# Nanobody recognition of a bacteriocin transport accessory protein

The target was a bacteriocin transport accessory protein from Carnobacteriaceae, possibly a single domain of it.

Target sequence: MSVSPQEFLQLAESFNEVTPEKAEELLEAGQGSIVFVGRETCPFCCQFIPRLHQVAQDQDLTINFLHSQHPDYLEAISDFREKYEVPTVPALLYSDDSTDGVKSVSDSSMSEADIKSFINL

The site combined helical and loop surfaces, with exposed hydrophobic side chains alongside charged ones. The binder was a 122-residue nanobody, whose three variable loops are called CDR1, CDR2 and CDR3.

Starting nanobody: QVQLVESGGGLVQAGGSLRLSCAASGSTFRITDTGWYRQAPGKQRELVAVINSRGRTFYADSVEGRSTISSDNAKNTVYLQLSSLKPEDTAVYYCNAEIWLLGGPPLLLPYWGQGTQVTVSS

Computed backbone of the complex, before any changes:
Amino acid sequence: MSVSPQEFLQLAESFNEVTPEKAEELLEAGQGSIVFVGRETCPFCCQFIPRLHQVAQDQDLTINFLHSQHPDYLEAISDFREKYEVPTVPALLYSDDSTDGVKSVSDSSMSEADIKSFINL
Amino acid sequence: QVQLVESGGGLVQAGGSLRLSCAASGSTFRITDTGWYRQAPGKQRELVAVINSRGRTFYADSVEGRSTISSDNAKNTVYLQLSSLKPEDTAVYYCNAEIWLLGGPPLLLPYWGQGTQVTVSS
């Protein structure tokens, strides 16, 4: 089920918006941080965010949201996406003690169960 | 440095078909996704269709079943085939793409074309 761009932005308000620098800091700390990369103008992101939001609500999770085209950070977003191999949006990135670094996936078709499995739930 | 140029618009009678093209040209680049949007007078710009670099497609409900988006990567061109056209399809159609610029440090930027007019007469 897809949402409108306006609905995307409303759902994303429940997330913790971060800069690329902060996103990298959280991921490199390896403490179970979840980063979602996306934008409201991408229909695959609009398909994905309701499932991500549902998982976050059900599991009481903090989602760190990196807007993929934030005008103040275009170069830093490009560096982030290249470093973590994020070829398309939406994307999830996650790291904890068990992941041996930062893992990422770019797959808008992930079910809620797939999302939970990716973040070790 | 990179340009998107739409073409293929024009005047067509209801029930007809058009194929719109969005061609990217410029220095070294790689396209990640391409979308088609449209804007009728007095209306907000709305999504029509998107194709991403993995070949996945998305269609707005208003054109589902009447449109096909496809890519020709050798020509850096994305096509939107519209069929069974209706007067309400009258709009300026824009392409938008997210493009990696590869001539220096890699940089990912959004680009918009200038639009192509589609007019569907009854």

Numbering runs sequentially along each chain, without an antibody scheme. All structures and binding changes here were computed by a model, and none was measured.

Initially, the nanobody's CDR2 covered target Pro43 and Phe44, its Asp33 and Glu98 formed salt bridges with target arginines, and CDR3 lay along the target helix running through Leu74 to Glu82. Each variant was made from, and compared with, the best design so far, called the reference.

## CDR2 and the helix-facing stretch of CDR3

Thr57→Val + Phe58→Gln was predicted to be strongly damaging. In CDR2, Thr57 had only grazed target Phe44, whereas Phe58 had rested against target Pro43, Phe44 and Gln47. The variant could not be placed reliably on the target. Losing an aromatic ring over a hydrophobic patch was a plausible cause, though the substitutions were not separated.

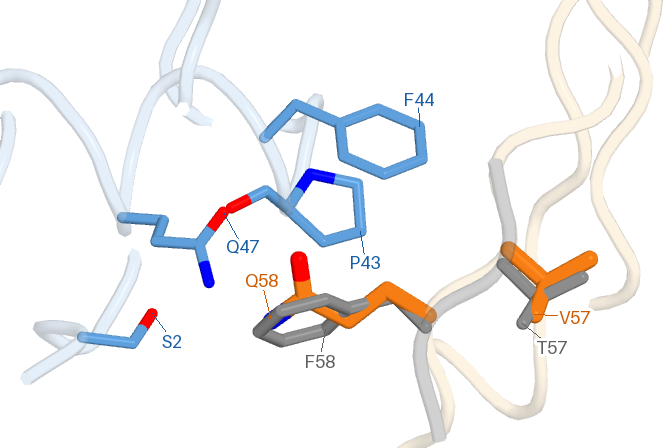
Phe58→Gln and Thr57→Val near target Pro43, Phe44 and Gln47, with old side chains gray, new ones orange and target residues blue. In every panel, a dashed line is a polar contact in that particular model; only those that persist from model to model count as bonds in the text.

Phe58→Tyr + Leu107→Gln was also predicted to be very damaging. Tyrosine kept the ring against target Pro43 and Phe44 but lost Gln47. In CDR3, Leu107 had leaned on target Glu75, while glutamine merely brushed target Ser78. Glutamate has a nonpolar stem, which leucine may have covered better.

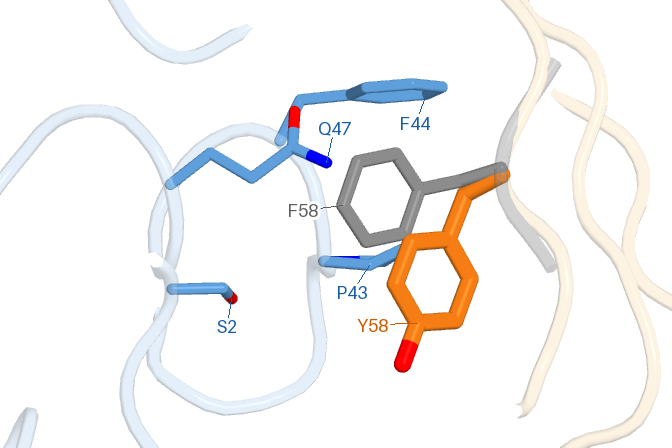
Phe58→Tyr beside target Pro43, Phe44 and Gln47.

Arg56→Asn + Leu108→Val was predicted to be advantageous and became the reference. Asn56 stayed against target Phe44, giving up arginine's hydrogen bond to target Ser108. Val108 kept the backbone hydrogen bond to target Ser78, and its packing moved from target Arg81 to that serine. The shorter side chain may have fitted the helix better, but neither substitution could be credited alone.

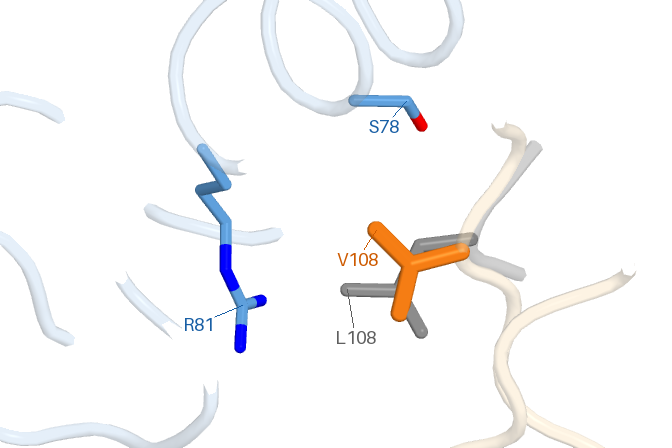
Leu108→Val beside target Ser78 and Arg81.

For Asn52→Asp, the prediction was damaging. Both CDR2 residues contacted target Phe44, while the binder's Trp100 left target Glu82 and gained a hydrogen bond to the target's Pro87 backbone. Since the two side chains have nearly the same shape, the likely cost was placing a negative charge against a hydrophobic ring.

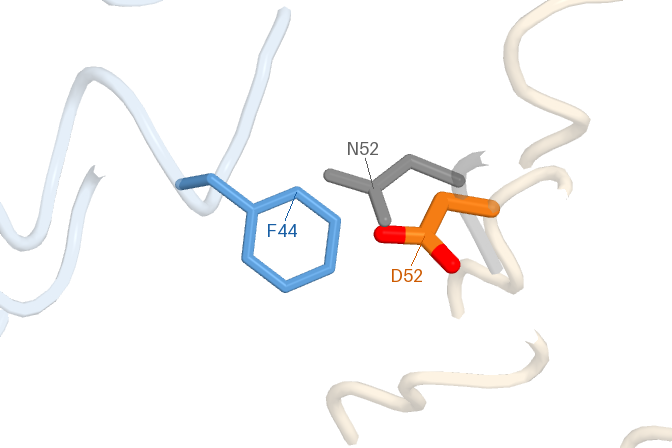
Asn52→Asp next to target Phe44.

## The target arginines and the neighbouring helix

Ser53→Asn + Glu98→Asp was predicted to be severely damaging. Position 53 in CDR2 remained marginal, near target Thr88. In CDR3, Asp98 kept the salt bridges to target Arg39 and Arg81 but lost the hydrogen bond to Gln69. The binder shifted, separating its Asp33 from target Arg39 and breaking Val108's backbone bond to target Ser78. The shorter acid may have reached its partners only at the expense of other contacts.

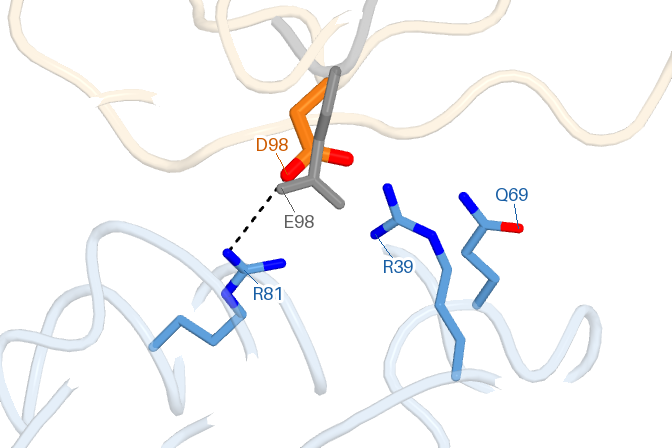
Glu98→Asp among target Arg39, Gln69 and Arg81.

Pro106→Val + Pro110→Ile, both in CDR3, came out as advantageous in the prediction and was carried forward. Val106 lay against target Glu82 as proline had, while Ile110 retained target Gln69 and added Arg39. The binder's Trp100 gained target Val86 and Pro87, and its Val108 backbone bonded to target Gln69, which Glu98 released. Removing the rigid prolines possibly let the loop settle more closely.

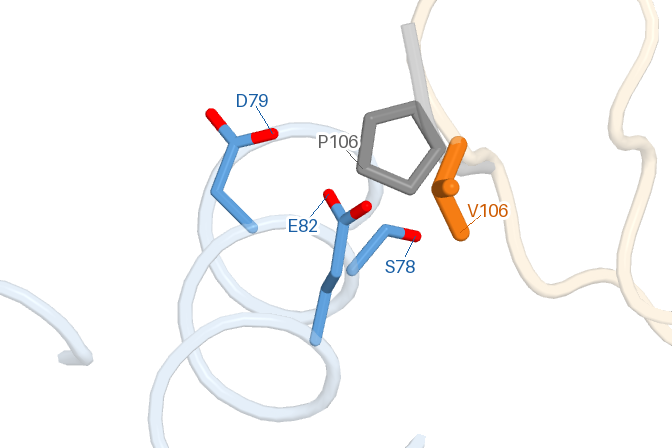
Pro106→Val near target Ser78, Asp79 and Glu82.

Thr32→Leu + Leu107→Tyr was predicted to be damaging. In CDR1, leucine skimmed target Pro87 and Thr88 as threonine had, and also approached Arg81. Tyr107 preserved the contact with target Glu75. These small differences did not explain the result.

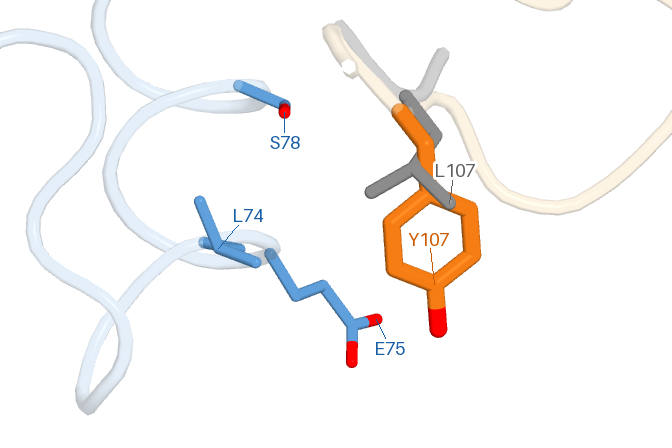
Leu107→Tyr near target Leu74, Glu75 and Ser78.

The model predicted Val106→Leu + Leu107→Glu to be highly damaging. Leu106 added target Ser78 to its contact with Glu82, but Glu107 withdrew from target Glu75. The binder's Trp100 also lost target Val86, and Ile110 lost target Arg39. An acid near a helix carrying Glu75, Asp79 and Glu82 was probably repelled.

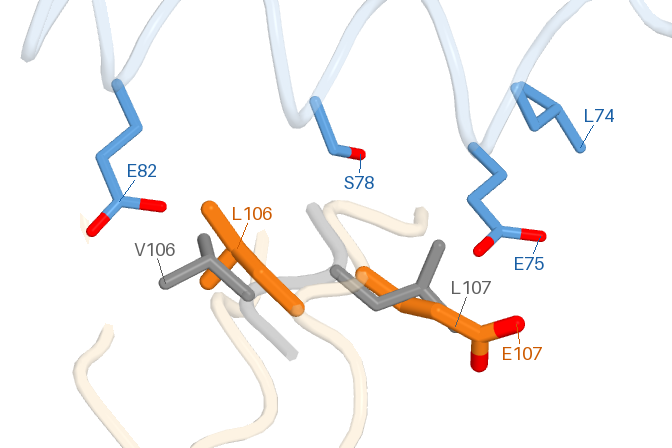
Val106→Leu and Leu107→Glu along target Leu74, Glu75, Ser78 and Glu82.

Val106→Pro + Ile110→Glu was predicted to be strongly damaging. The restored proline still met target Glu82. Where isoleucine had offered nonpolar contact, Glu110 formed a salt bridge with target Arg39 and hydrogen bonds with Thr41 and Gln69. However, the binder's Arg54 lost its backbone bond to target Ser106 and its packing there and on Asp107. New polar bonds need not repay the cost of stripping water from a charge, and the proline may also have contributed.

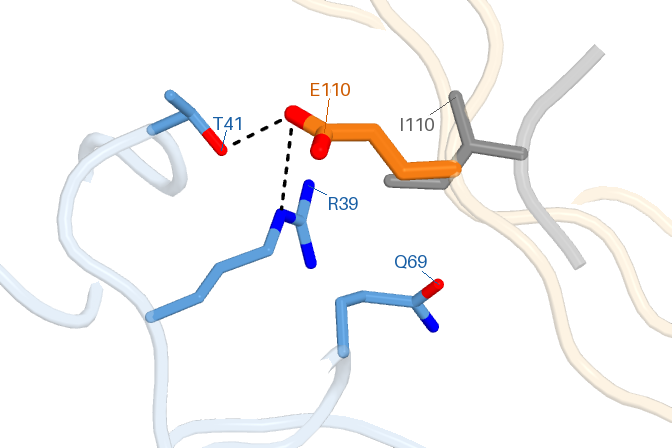
Ile110→Glu among target Arg39, Thr41 and Gln69.

## CDR3 and the target loops

A large damaging effect was predicted for Trp100→Leu + Val108→Leu. Tryptophan had spanned target Arg81, Val86 and Pro87, whereas Leu100 made only a glancing contact with target Glu82. Leu108 reached target Arg81 but lost the backbone bond to Gln69. Leucine was probably too small to replace the broad indole ring, although both changes could have mattered.

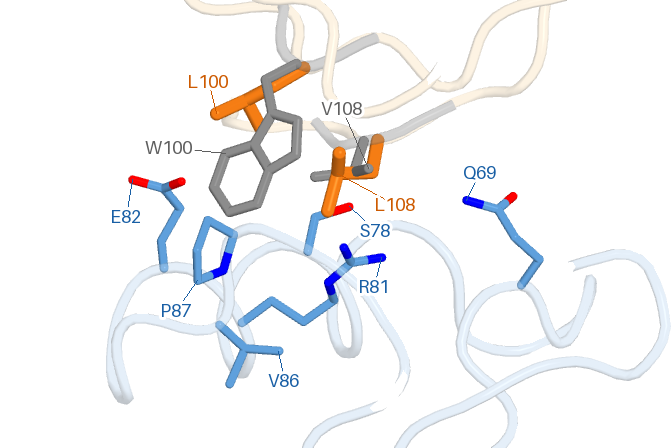
Trp100→Leu and Val108→Leu near target Gln69, Ser78, Arg81, Val86 and Pro87.

Leu107→Tyr + Val108→Thr was predicted to be very damaging. This time Tyr107 left target Glu75 and scarcely reached Ser78. Thr108 replaced valine's packing against target Ser78 with another hydrogen bond and lost the backbone bond to Gln69. The binder's Trp100 and Arg54 also shed contacts, suggesting that added polarity here did not compensate for a looser fit.

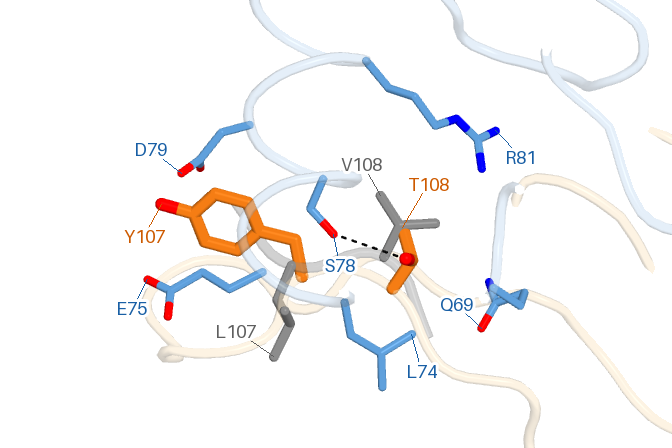
Leu107→Tyr and Val108→Thr near target Gln69, Glu75 and Ser78.

Arg54→Gly + Val108→Leu was likewise predicted to be severely damaging. In CDR2, Arg54 had bonded to the target's Ser106 backbone and paired with Asp107, while glycine made no lasting contact. Leu108 again lost target Gln69, and the binder's Trp100 left target Val86 and Pro87. Both the missing charge pair and the rearranged CDR3 were plausible causes.

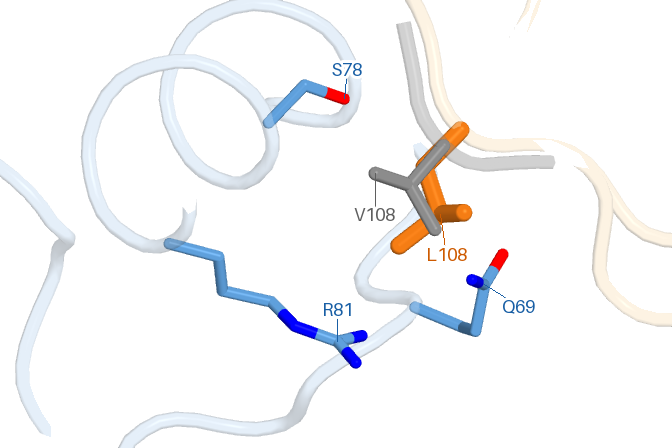
Val108→Leu beside target Gln69, Ser78 and Arg81.

## CDR1 and the patch around target Phe44

Thr32→Val + Val50→Trp was predicted to be strongly damaging. Position 32 remained peripheral, near target Pro87. At the base of CDR2, Trp50 added target Cys42 to valine's contacts with Pro43 and Phe44. Yet the binder's Asn52 lost target Phe44, and Arg54 no longer rested on target Ser106 and Asp107. The bulky ring may have pushed its neighbours away.

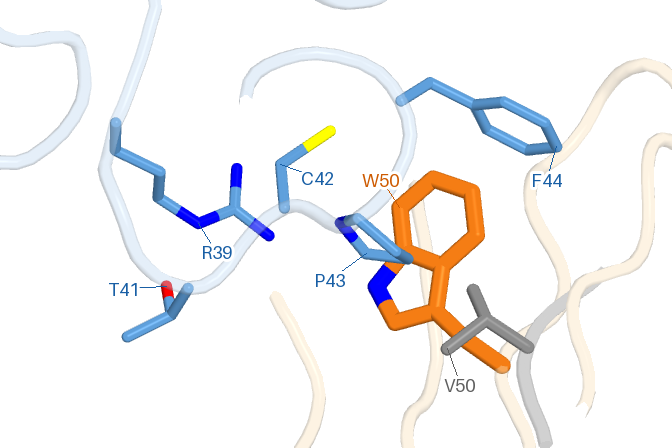
Val50→Trp near target Cys42, Pro43 and Phe44.

Asp33→Glu, in CDR1, was predicted to be advantageous and gave the new reference. Both acids formed a salt bridge with target Arg39, so the contacts alone did not explain the gain. The extra methylene may have allowed the same pairing with better geometry.

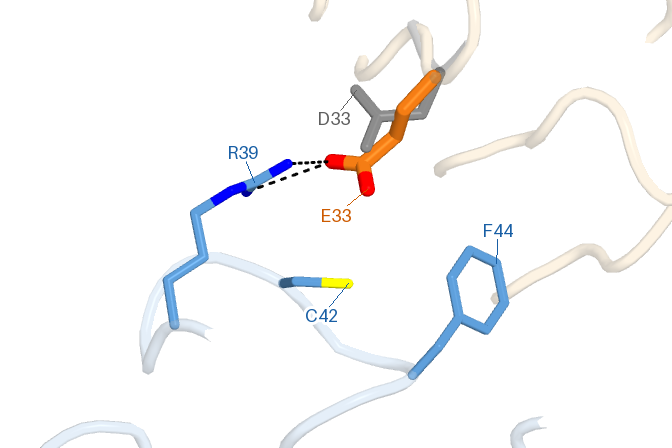
Asp33→Glu near target Arg39, Cys42 and Phe44.

Asn56→Ser + Phe58→Tyr was predicted to be tolerated, with essentially no change, and was not adopted. Ser56 still touched target Phe44, and Tyr58 still covered target Pro43 and Phe44. This suggested that the earlier penalty for Phe58→Tyr + Leu107→Gln came mainly from the glutamine.

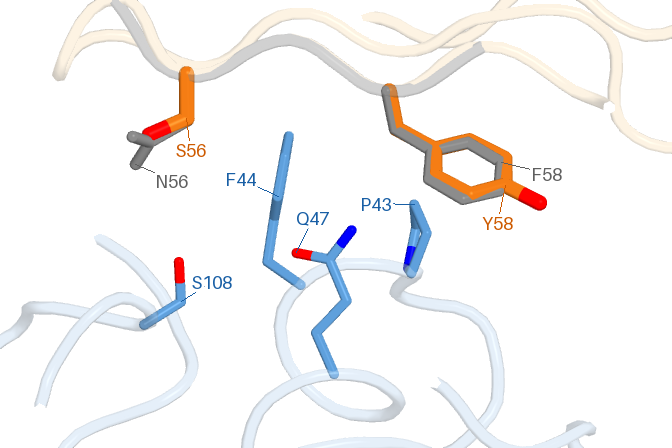
Asn56→Ser and Phe58→Tyr near target Pro43, Phe44, Gln47 and Ser108.

Alone, Thr32→Val was tolerated in the prediction, and the reference stood. Threonine had by now settled against target Pro87, while the similarly sized valine only grazed Pro87 and Thr88. Its neutrality pointed to Trp50 as the main liability in their earlier pairing.

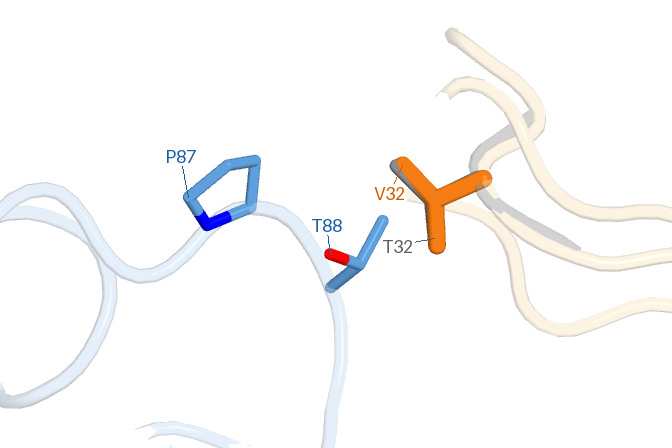
Thr32→Val beside target Pro87 and Thr88.

Thr32→Leu + Trp100→Gln was predicted to be damaging. Leu32 traded close contact with target Pro87 for slight ones. Gln100 held none of tryptophan's contacts with target Arg81, Val86 and Pro87, and the binder's Val108 lost its packing against target Ser78. As with Leu100, a smaller side chain apparently could not span this surface.

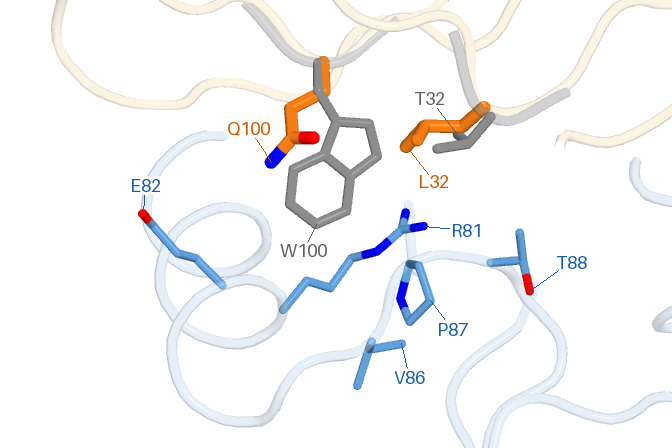
Trp100→Gln and Thr32→Leu near target Arg81, Val86, Pro87 and Thr88.

## The whole interface

The best design carried Asp33→Glu + Arg56→Asn + Pro106→Val + Leu108→Val + Pro110→Ile. It was predicted to bind far better than the starting nanobody, with a confidently modelled interface.

Final nanobody: QVQLVESGGGLVQAGGSLRLSCAASGSTFRITETGWYRQAPGKQRELVAVINSRGNTFYADSVEGRSTISSDNAKNTVYLQLSSLKPEDTAVYYCNAEIWLLGGPVLVLIYWGQGTQVTVSS

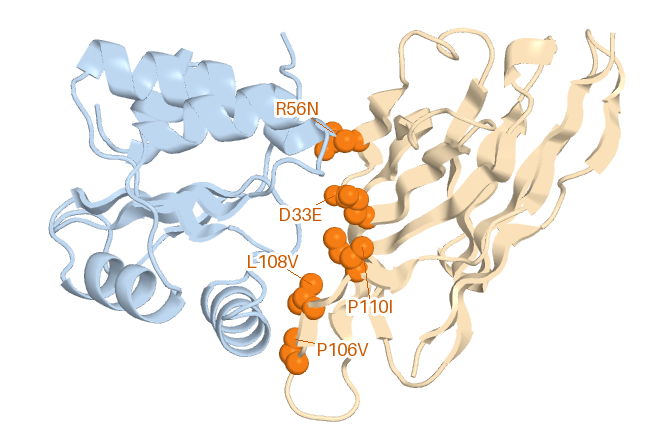
The final complex, with the target pale blue, the binder pale orange and side chains that differ from the start as orange spheres.

Over target Pro43 and Phe44, the predictions favored a compact Val50, an uncharged Asn52 and an aromatic ring at binder position 58. For charge pairing, they favored glutamates at binder positions 33 and 98, facing target Arg39 and, for Glu98, Arg81, together with Arg54 facing target Asp107. In CDR3, they favored Trp100 across target Arg81, Val86 and Pro87, and aliphatic Val106, Leu107, Val108 and Ile110 along the helix and target Gln69.

They disfavored designs with bulk at binder position 50, acids at 52, 107 or 110, a shorter acid at 98, or the loss of Arg54, Trp100 or Leu107. Most of these lessons came from paired substitutions, so they were less certain than the preferences for Glu33 and Asn52, which were tested alone.